# Substitutions in a nanobody against a TonB C-terminal domain-containing protein

The starting design was a 112-residue nanobody (VHH) modelled against the strands of a TonB C-terminal domain-containing protein from Bacteroidota. All structures and binding changes described here were predicted by computation, and none was confirmed by measurement.

Target sequence: MKTASCLIICMLYLGFVHSYSQTNQQVTIQQEAQFPGGDQALIKYLYENMHWPEDIKGNVIDDQCMISLDVRADSMVENIVFLKKVGYGIDQQISELLKRKKFVPSIQNNIPVKMNIMLTIPIQYRKK

Starting nanobody: EVQLVESGGGLVQAGGSLRLSCVASGIGANLEIAAWYRQPPGNERDWVATILGGSLYYADSVKGRFTVSRDNAKNTLYLQMNSLEPEDTATYYCWDAINPIWGQGTLVTVSS

A model of the two together, with the target as the first chain:
């Protein structure tokens, strides 16, 4: 093998070390804040625990609740702000249910940090 | 840091009108997704209206009487309040969803 082949192998190792150094560089955001299990788990949790109203206009609710909240580094939810309410007492129930659940916090540079997230929760209910 | 300053509150007779302004300032200031809230004396803050890009949402209690709008050039959110009632008496707050912060509020008093 020539010296040039040794340099190519060293470049591949340096490229791998460069790539390993880049992968060893702390990623700014290693994990986003979210409900444990993601959006489908969130919807299931809310729907299983809500009491649906009897006094609705018409037979159907087909709407969405839009929420901003903070997920603290300790997994607790705070600072819930509605961008859109549905009414019928649904919004208050959602707020209470979210406060009872530990979320997955954001992890940045290997440290849990507070992060604001926005949730859009479909509210689909048919009265019988 | 983004800052929000509400203005335009005051004393008005029932049936009157007011226009509130919320001016956003600072690097990254943007009111593309923003809301108006109000806090009646001794009560919790309650949602009034939201602008979300091109969509407008209103609480049932103000629908048809209040109009939210935005002036992009001035980085200002407006709340036009018509047909005011005594139950509209509250401190009105602007909230920026993109930079989650509250303004200091502006007091609206509606006399009978």

Residues are numbered sequentially along each chain, without an antibody numbering scheme.

The nanobody sat over a hydrophobic patch centred on target L83, which was surrounded by binder I33, W47, T50, W95 and A97. Binder Y37, W95 and W102 covered nearby target V81, while binder Y37 and T50 hydrogen-bonded to the target backbone at F82 and L83, respectively. Around this core, binder Y57 lay against target M66 and K84, binder P100 met target N116, and binder D46 formed a salt bridge with target K85.

Each trial made one substitution in the baseline, meaning the best design up to that point, and was judged against it.

## Trial 1: L52N

Binder L52, in CDR2, only grazed target M66 before it was changed to asparagine. Think of L52N as a predicted downgrade to binding. The variant could not be placed reliably on the target, so its contacts were unknown. Asparagine is close to leucine in size but polar, and it may have been a poorer neighbour for a greasy methionine.

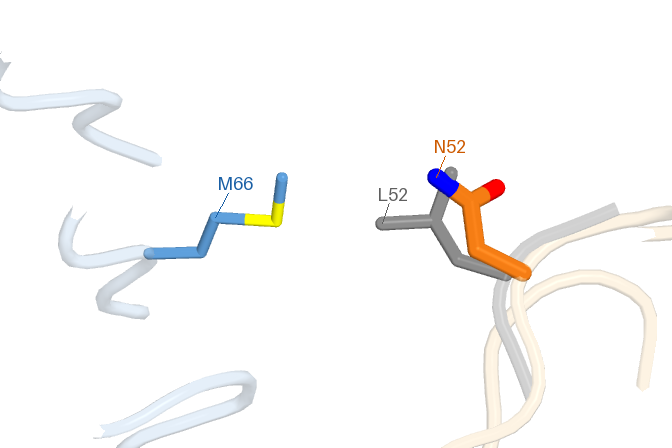
L52N laid onto the earlier design's pose, with the old side chain in gray, the new one in orange and target M66 in blue. The close-ups each come from a single predicted structure, whose polar contacts are dashed; the text counts only contacts that most of the models share.

## Trial 2: W95H

Histidine replaced binder W95, a CDR3 residue that rested on target S68, V81 and L83. Carrying W95H, the binder formed a predicted interaction far weaker than that of the baseline. No dependable pose emerged. Histidine kept a ring at this position, but one that was probably too polar for a surface of valine and leucine.

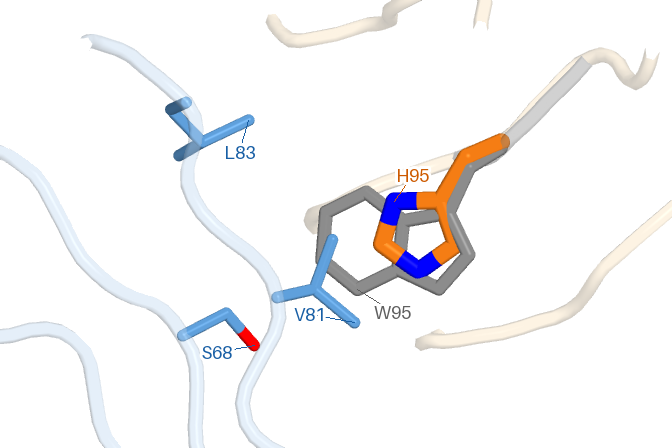
W95H overlaid on the earlier pose, with target S68, V81 and L83.

## Trial 3: Y57N

Binder Y57, in CDR2, spanned target M66 and K84 and was exchanged for asparagine. Introducing Y57N greatly decreased the computed affinity for the target. The bound arrangement became uncertain. A tyrosine ring offers a broad face to methionine and to the hydrocarbon stem of lysine, and a short amide likely could not stand in for it.

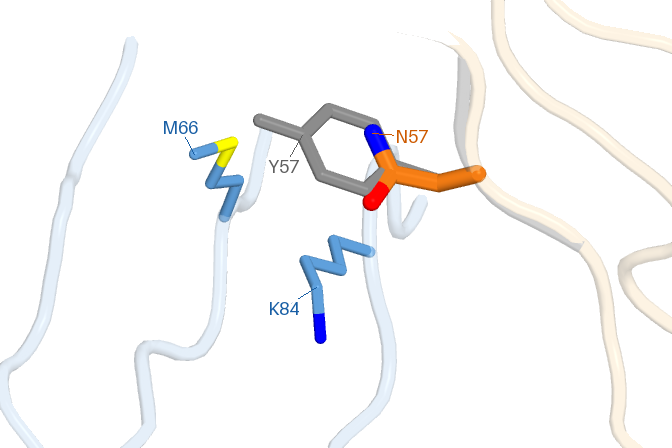
Y57N overlaid on the earlier pose, with target M66 and K84.

## Trial 4: T50E

Glutamate took the place of binder T50, a CDR2 residue that both touched target L83 and hydrogen-bonded to its backbone. According to the structural model, T50E sharply decreased binding. The variant had no well-defined position on the target. A longer, charged side chain plausibly crowded the centre of the interface, where shedding its surrounding water would also be costly.

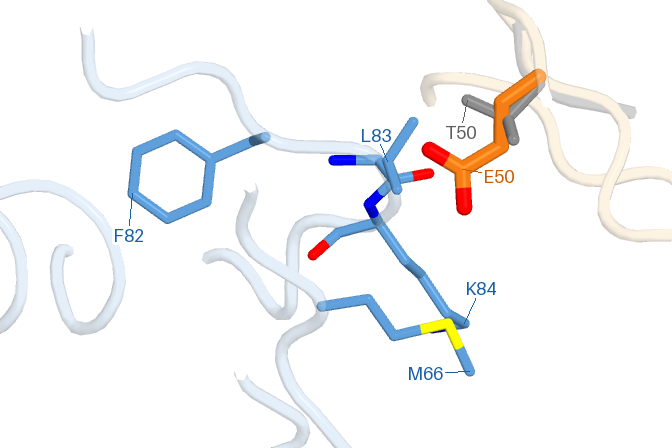
T50E overlaid on the earlier pose, with target M66, F82, L83 and K84.

## Trial 5: L52P

Binder L52, with its glancing contact to target M66, was changed to proline. Think of L52P as a large downgrade to predicted binding. The resulting complex was too uncertain to interpret. Losing so light a contact seems insufficient to explain this, but proline restricts the backbone and removes an amide hydrogen, so it may have distorted CDR2.

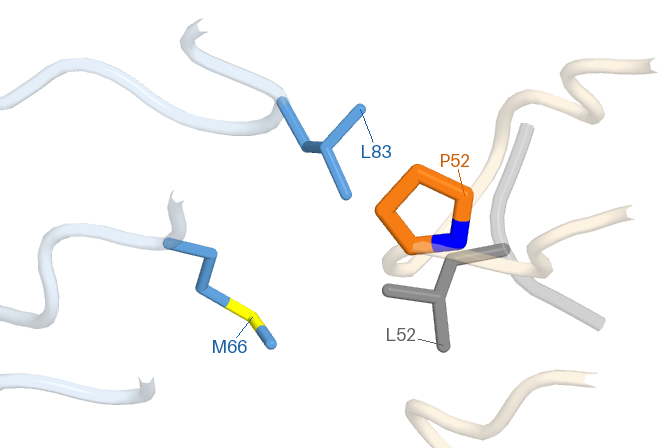
L52P, shown with target M66 and L83.

## Trial 6: A35Y

Tyrosine replaced binder A35, a CDR1 residue just within reach of target L83. With A35Y, the modelled interaction was much weaker than the baseline's. No trustworthy placement was found. The likely problem was bulk: a lightly touching alanine can look like an opening for a larger residue, yet other binder side chains already surrounded target L83.

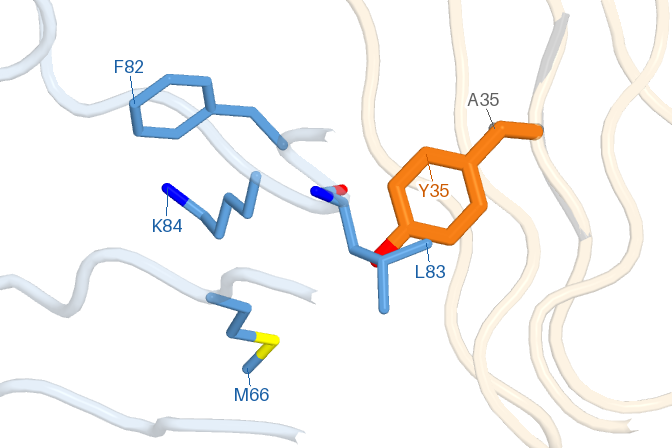
A35Y overlaid on the earlier pose, with target M66, F82, L83 and K84.

## Trial 7: P100H

Binder P100, in CDR3, leaned on target N116 and was swapped for histidine. Introducing P100H decreased the predicted affinity. The new contacts could not be established. One possibility is that a polar ring fitted this spot less comfortably than an aliphatic side chain did.

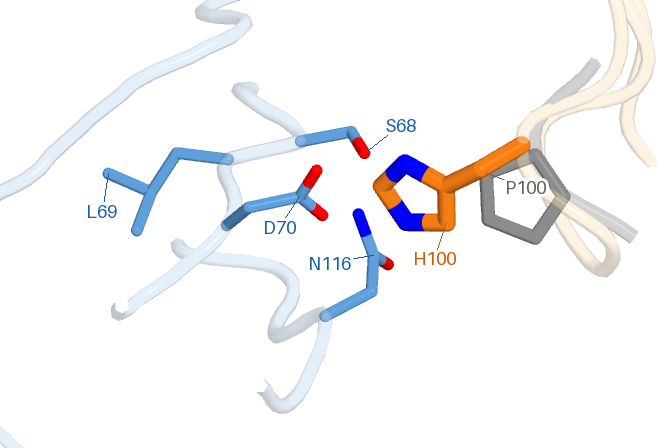
P100H overlaid on the earlier pose, with target S68, L69, D70 and N116.

## Trial 8: S55E

Glutamate replaced binder S55, a CDR2 residue with no consistent contact to the target. According to the structural model, S55E increased binding, and it was carried into the baseline.

The glutamate made no lasting contact either, so direct contacts did not explain the gain. Longer-range attraction to target lysines such as K57, K84 and K85 is conceivable, since opposite charges need not touch to attract, but this remains a guess.

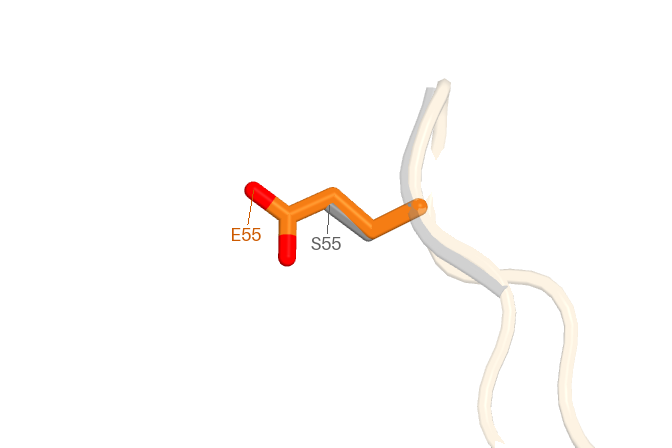
S55E with the old binder laid onto the new pose and no target residue close enough to be drawn.

## Trial 9: L52N

Asparagine again replaced binder L52, which still brushed target M66 in the baseline containing S55E. Think of L52N here as a downgrade to computed binding.

This time the contacts could be read: binder N52 also brushed target M66, and binder I33 made a contact with target M118 that the current baseline lacked. That extra packing did not rescue the variant. A loss in both backgrounds supported the inference that polarity was unwelcome at binder position 52.

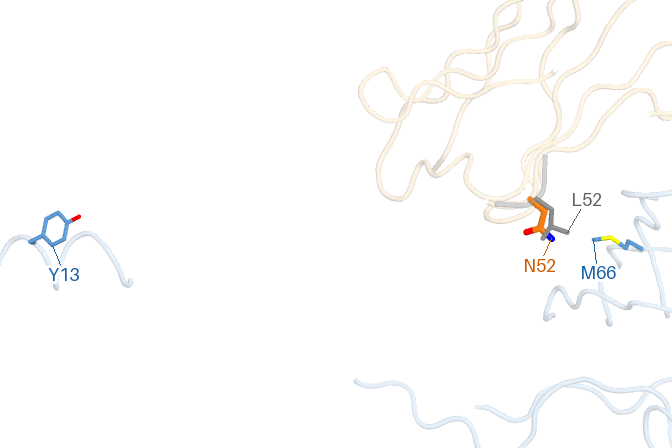
L52N, shown with target Y13 and M66.

## Trial 10: W95F

Phenylalanine replaced binder W95, which in the current baseline pressed only against target V81. Carrying W95F, the binder formed a predicted interaction stronger than that of the baseline, and the substitution was kept alongside S55E.

Binder F95 reached both V81 and L83 of the target, and binder I33 regained its contact with target M118. A compact, wholly nonpolar ring may have let the surfaces settle together more closely. Histidine was also smaller than tryptophan and had fared badly, which suggests that hydrophobicity mattered along with fit.

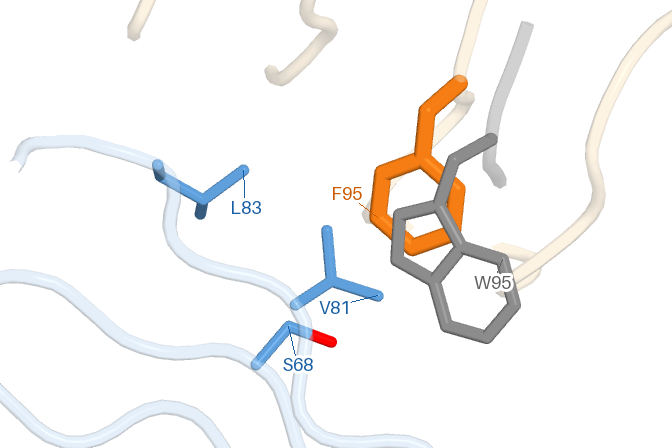
W95F, shown with target S68, V81 and L83.

## Trial 11: P100L

Binder P100, still resting on target N116, was changed to leucine. Introducing P100L left the predicted affinity about the same, so proline stayed. Leucine met the same target residue. Read together with P100H, this suggested that an aliphatic contact was sufficient and that proline's rigidity was not essential.

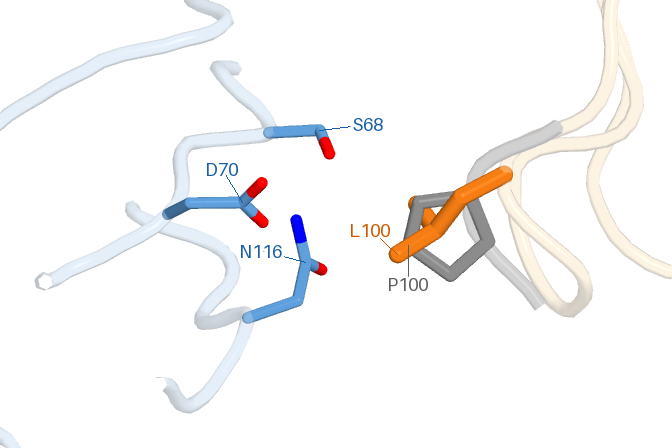
P100L, shown with target S68, D70 and N116.

## Trial 12: L52V

Valine replaced binder L52 at the fringe of target M66. According to the structural model, L52V left binding essentially unaffected, and it was not adopted. Valine made a similarly faint contact. Shortening the side chain probably cost little because it stayed hydrophobic and had little packing to lose.

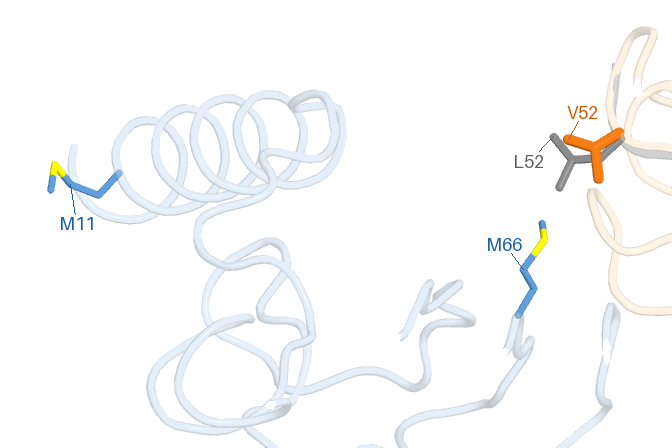
L52V, shown with target M11 and M66.

## Trial 13: T50I

Binder T50, which retained its packing and hydrogen bond with target L83, was exchanged for isoleucine. Think of T50I as a major downgrade to predicted binding. The variant gave no convincing pose.

Isoleucine branches as threonine does, but it is larger and has no hydroxyl. Charge therefore could not be the only hazard at this position. Extra bulk, loss of the hydrogen bond, or both would account for glutamate and isoleucine alike.

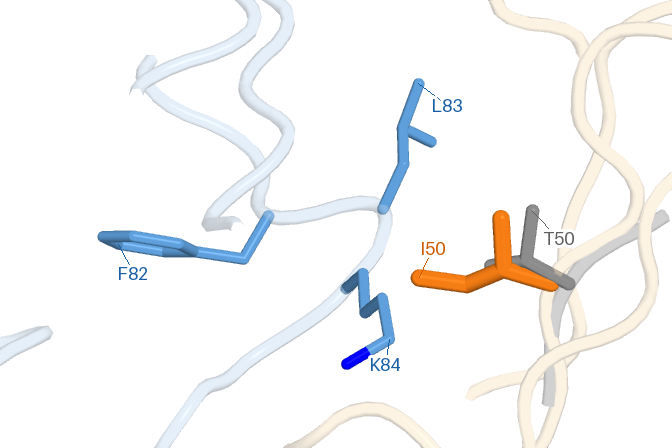
T50I overlaid on the earlier pose, with target F82, L83 and K84.

## Trial 14: T50Q

Glutamine replaced binder T50, the hydrogen-bond partner of the target L83 backbone. With T50Q, the computed interaction was far weaker than the baseline's. How the variant would sit was unresolved. Glutamine can form hydrogen bonds, but its polar group lies farther out, so the site probably depended on threonine's short reach as well as its chemistry.

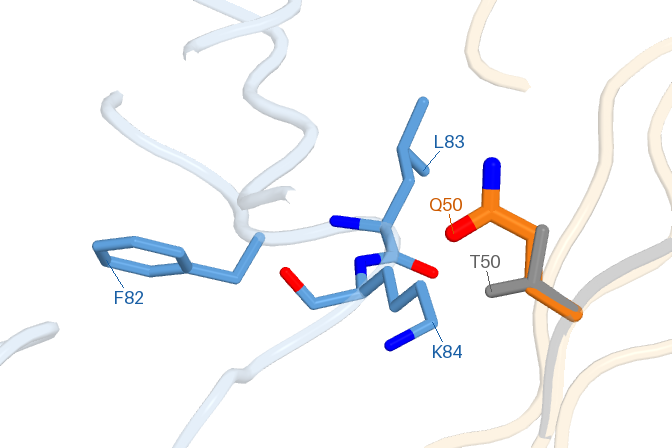
T50Q overlaid on the earlier pose, with target F82, L83 and K84.

## Trial 15: L52K

Binder L52, in marginal contact with target M66, was changed to lysine. Introducing L52K greatly decreased the expected affinity. No reliable complex was obtained. A charged group likely suited this hydrophobic neighbourhood even less than asparagine had, and repulsion from the target's lysines may have added to the penalty.

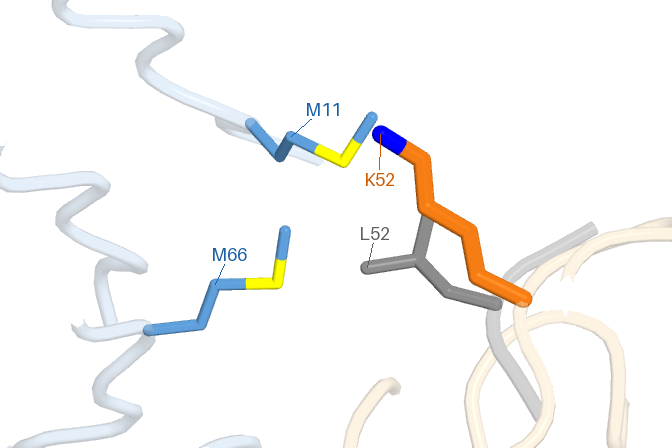
L52K overlaid on the earlier pose, with target M11 and M66.

## Trial 16: L52F

Phenylalanine replaced binder L52, which skimmed target M66. According to the structural model, L52F increased binding, and it joined S55E and W95F in the baseline.

Binder F52 turned the faint touch on target M66 into definite packing. Aromatic rings pair well with methionine's polarizable sulfur and nonpolar chain, and the longer reach probably closed a gap that leucine and valine had left open.

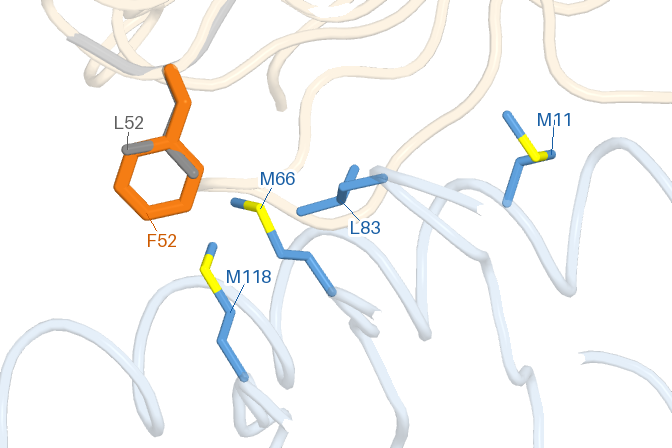
L52F, shown with target M11, M66, L83 and M118.

## Trial 17: Y57R

Binder Y57, still lying across target M66 and K84, was changed to arginine. Think of Y57R as a steep downgrade to modelled binding. The variant's placement was uncertain. Positive charge beside target K84 may have hurt, but neutral asparagine had also fared very poorly, so loss of the aromatic ring was the likelier shared cause.

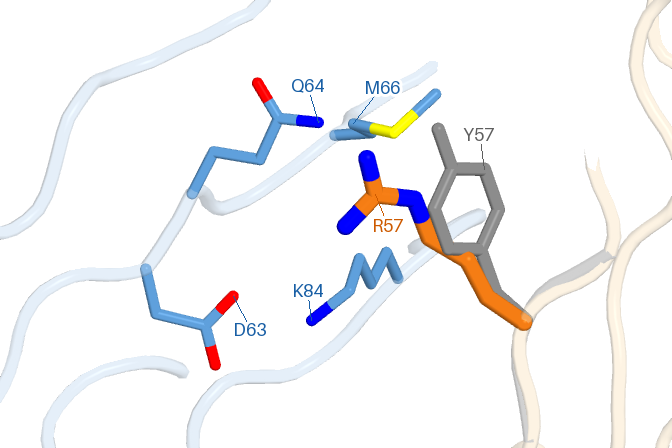
Y57R overlaid on the earlier pose, with target D63, Q64, M66 and K84.

## The final design: L52F/S55E/W95F

The best design overall carried L52F/S55E/W95F and was predicted to bind far better than the starting nanobody, with a confidently modelled interface.

Final nanobody: EVQLVESGGGLVQAGGSLRLSCVASGIGANLEIAAWYRQPPGNERDWVATIFGGELYYADSVKGRFTVSRDNAKNTLYLQMNSLEPEDTATYYCFDAINPIWGQGTLVTVSS

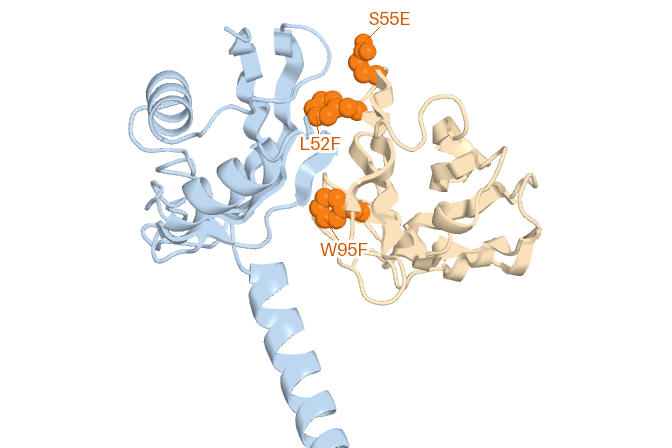
The whole final complex, with the target in pale blue, the binder in pale orange and the side chains of L52F/S55E/W95F as orange spheres.

## What this target wants from a binder

The predictions favored close, nonpolar cover for target V81, L83 and M66. Phenylalanine was the best residue tried at binder position 95, over target V81 and L83, and at binder position 52, against target M66. They also favored keeping the aromatic ring of binder Y57 across target M66 and K84, and the small, hydrogen-bonding T50 of the binder at target L83.

Framework residues supplied much of the remaining interface, although their importance was not tested by substitution. Binder Y37 and W102 covered target V81, binder W47 lay along target L83 to K85, and binder D46 paired with target K85. Binder Y37 and W47 also hydrogen-bonded to the target backbone. From the CDRs, binder I33 met target M118 and binder A97 met target L83. Binder position 100 accepted proline or leucine, while position 55 did better with glutamate despite having no persistent contact.

In the binder, the predictions argued against polar or positively charged residues at position 52, proline at that same site, and histidine at 95 or 100. They also disfavored removing the ring at 57, placing a bulky residue at 35, or exchanging T50 for a larger side chain, whether polar or nonpolar.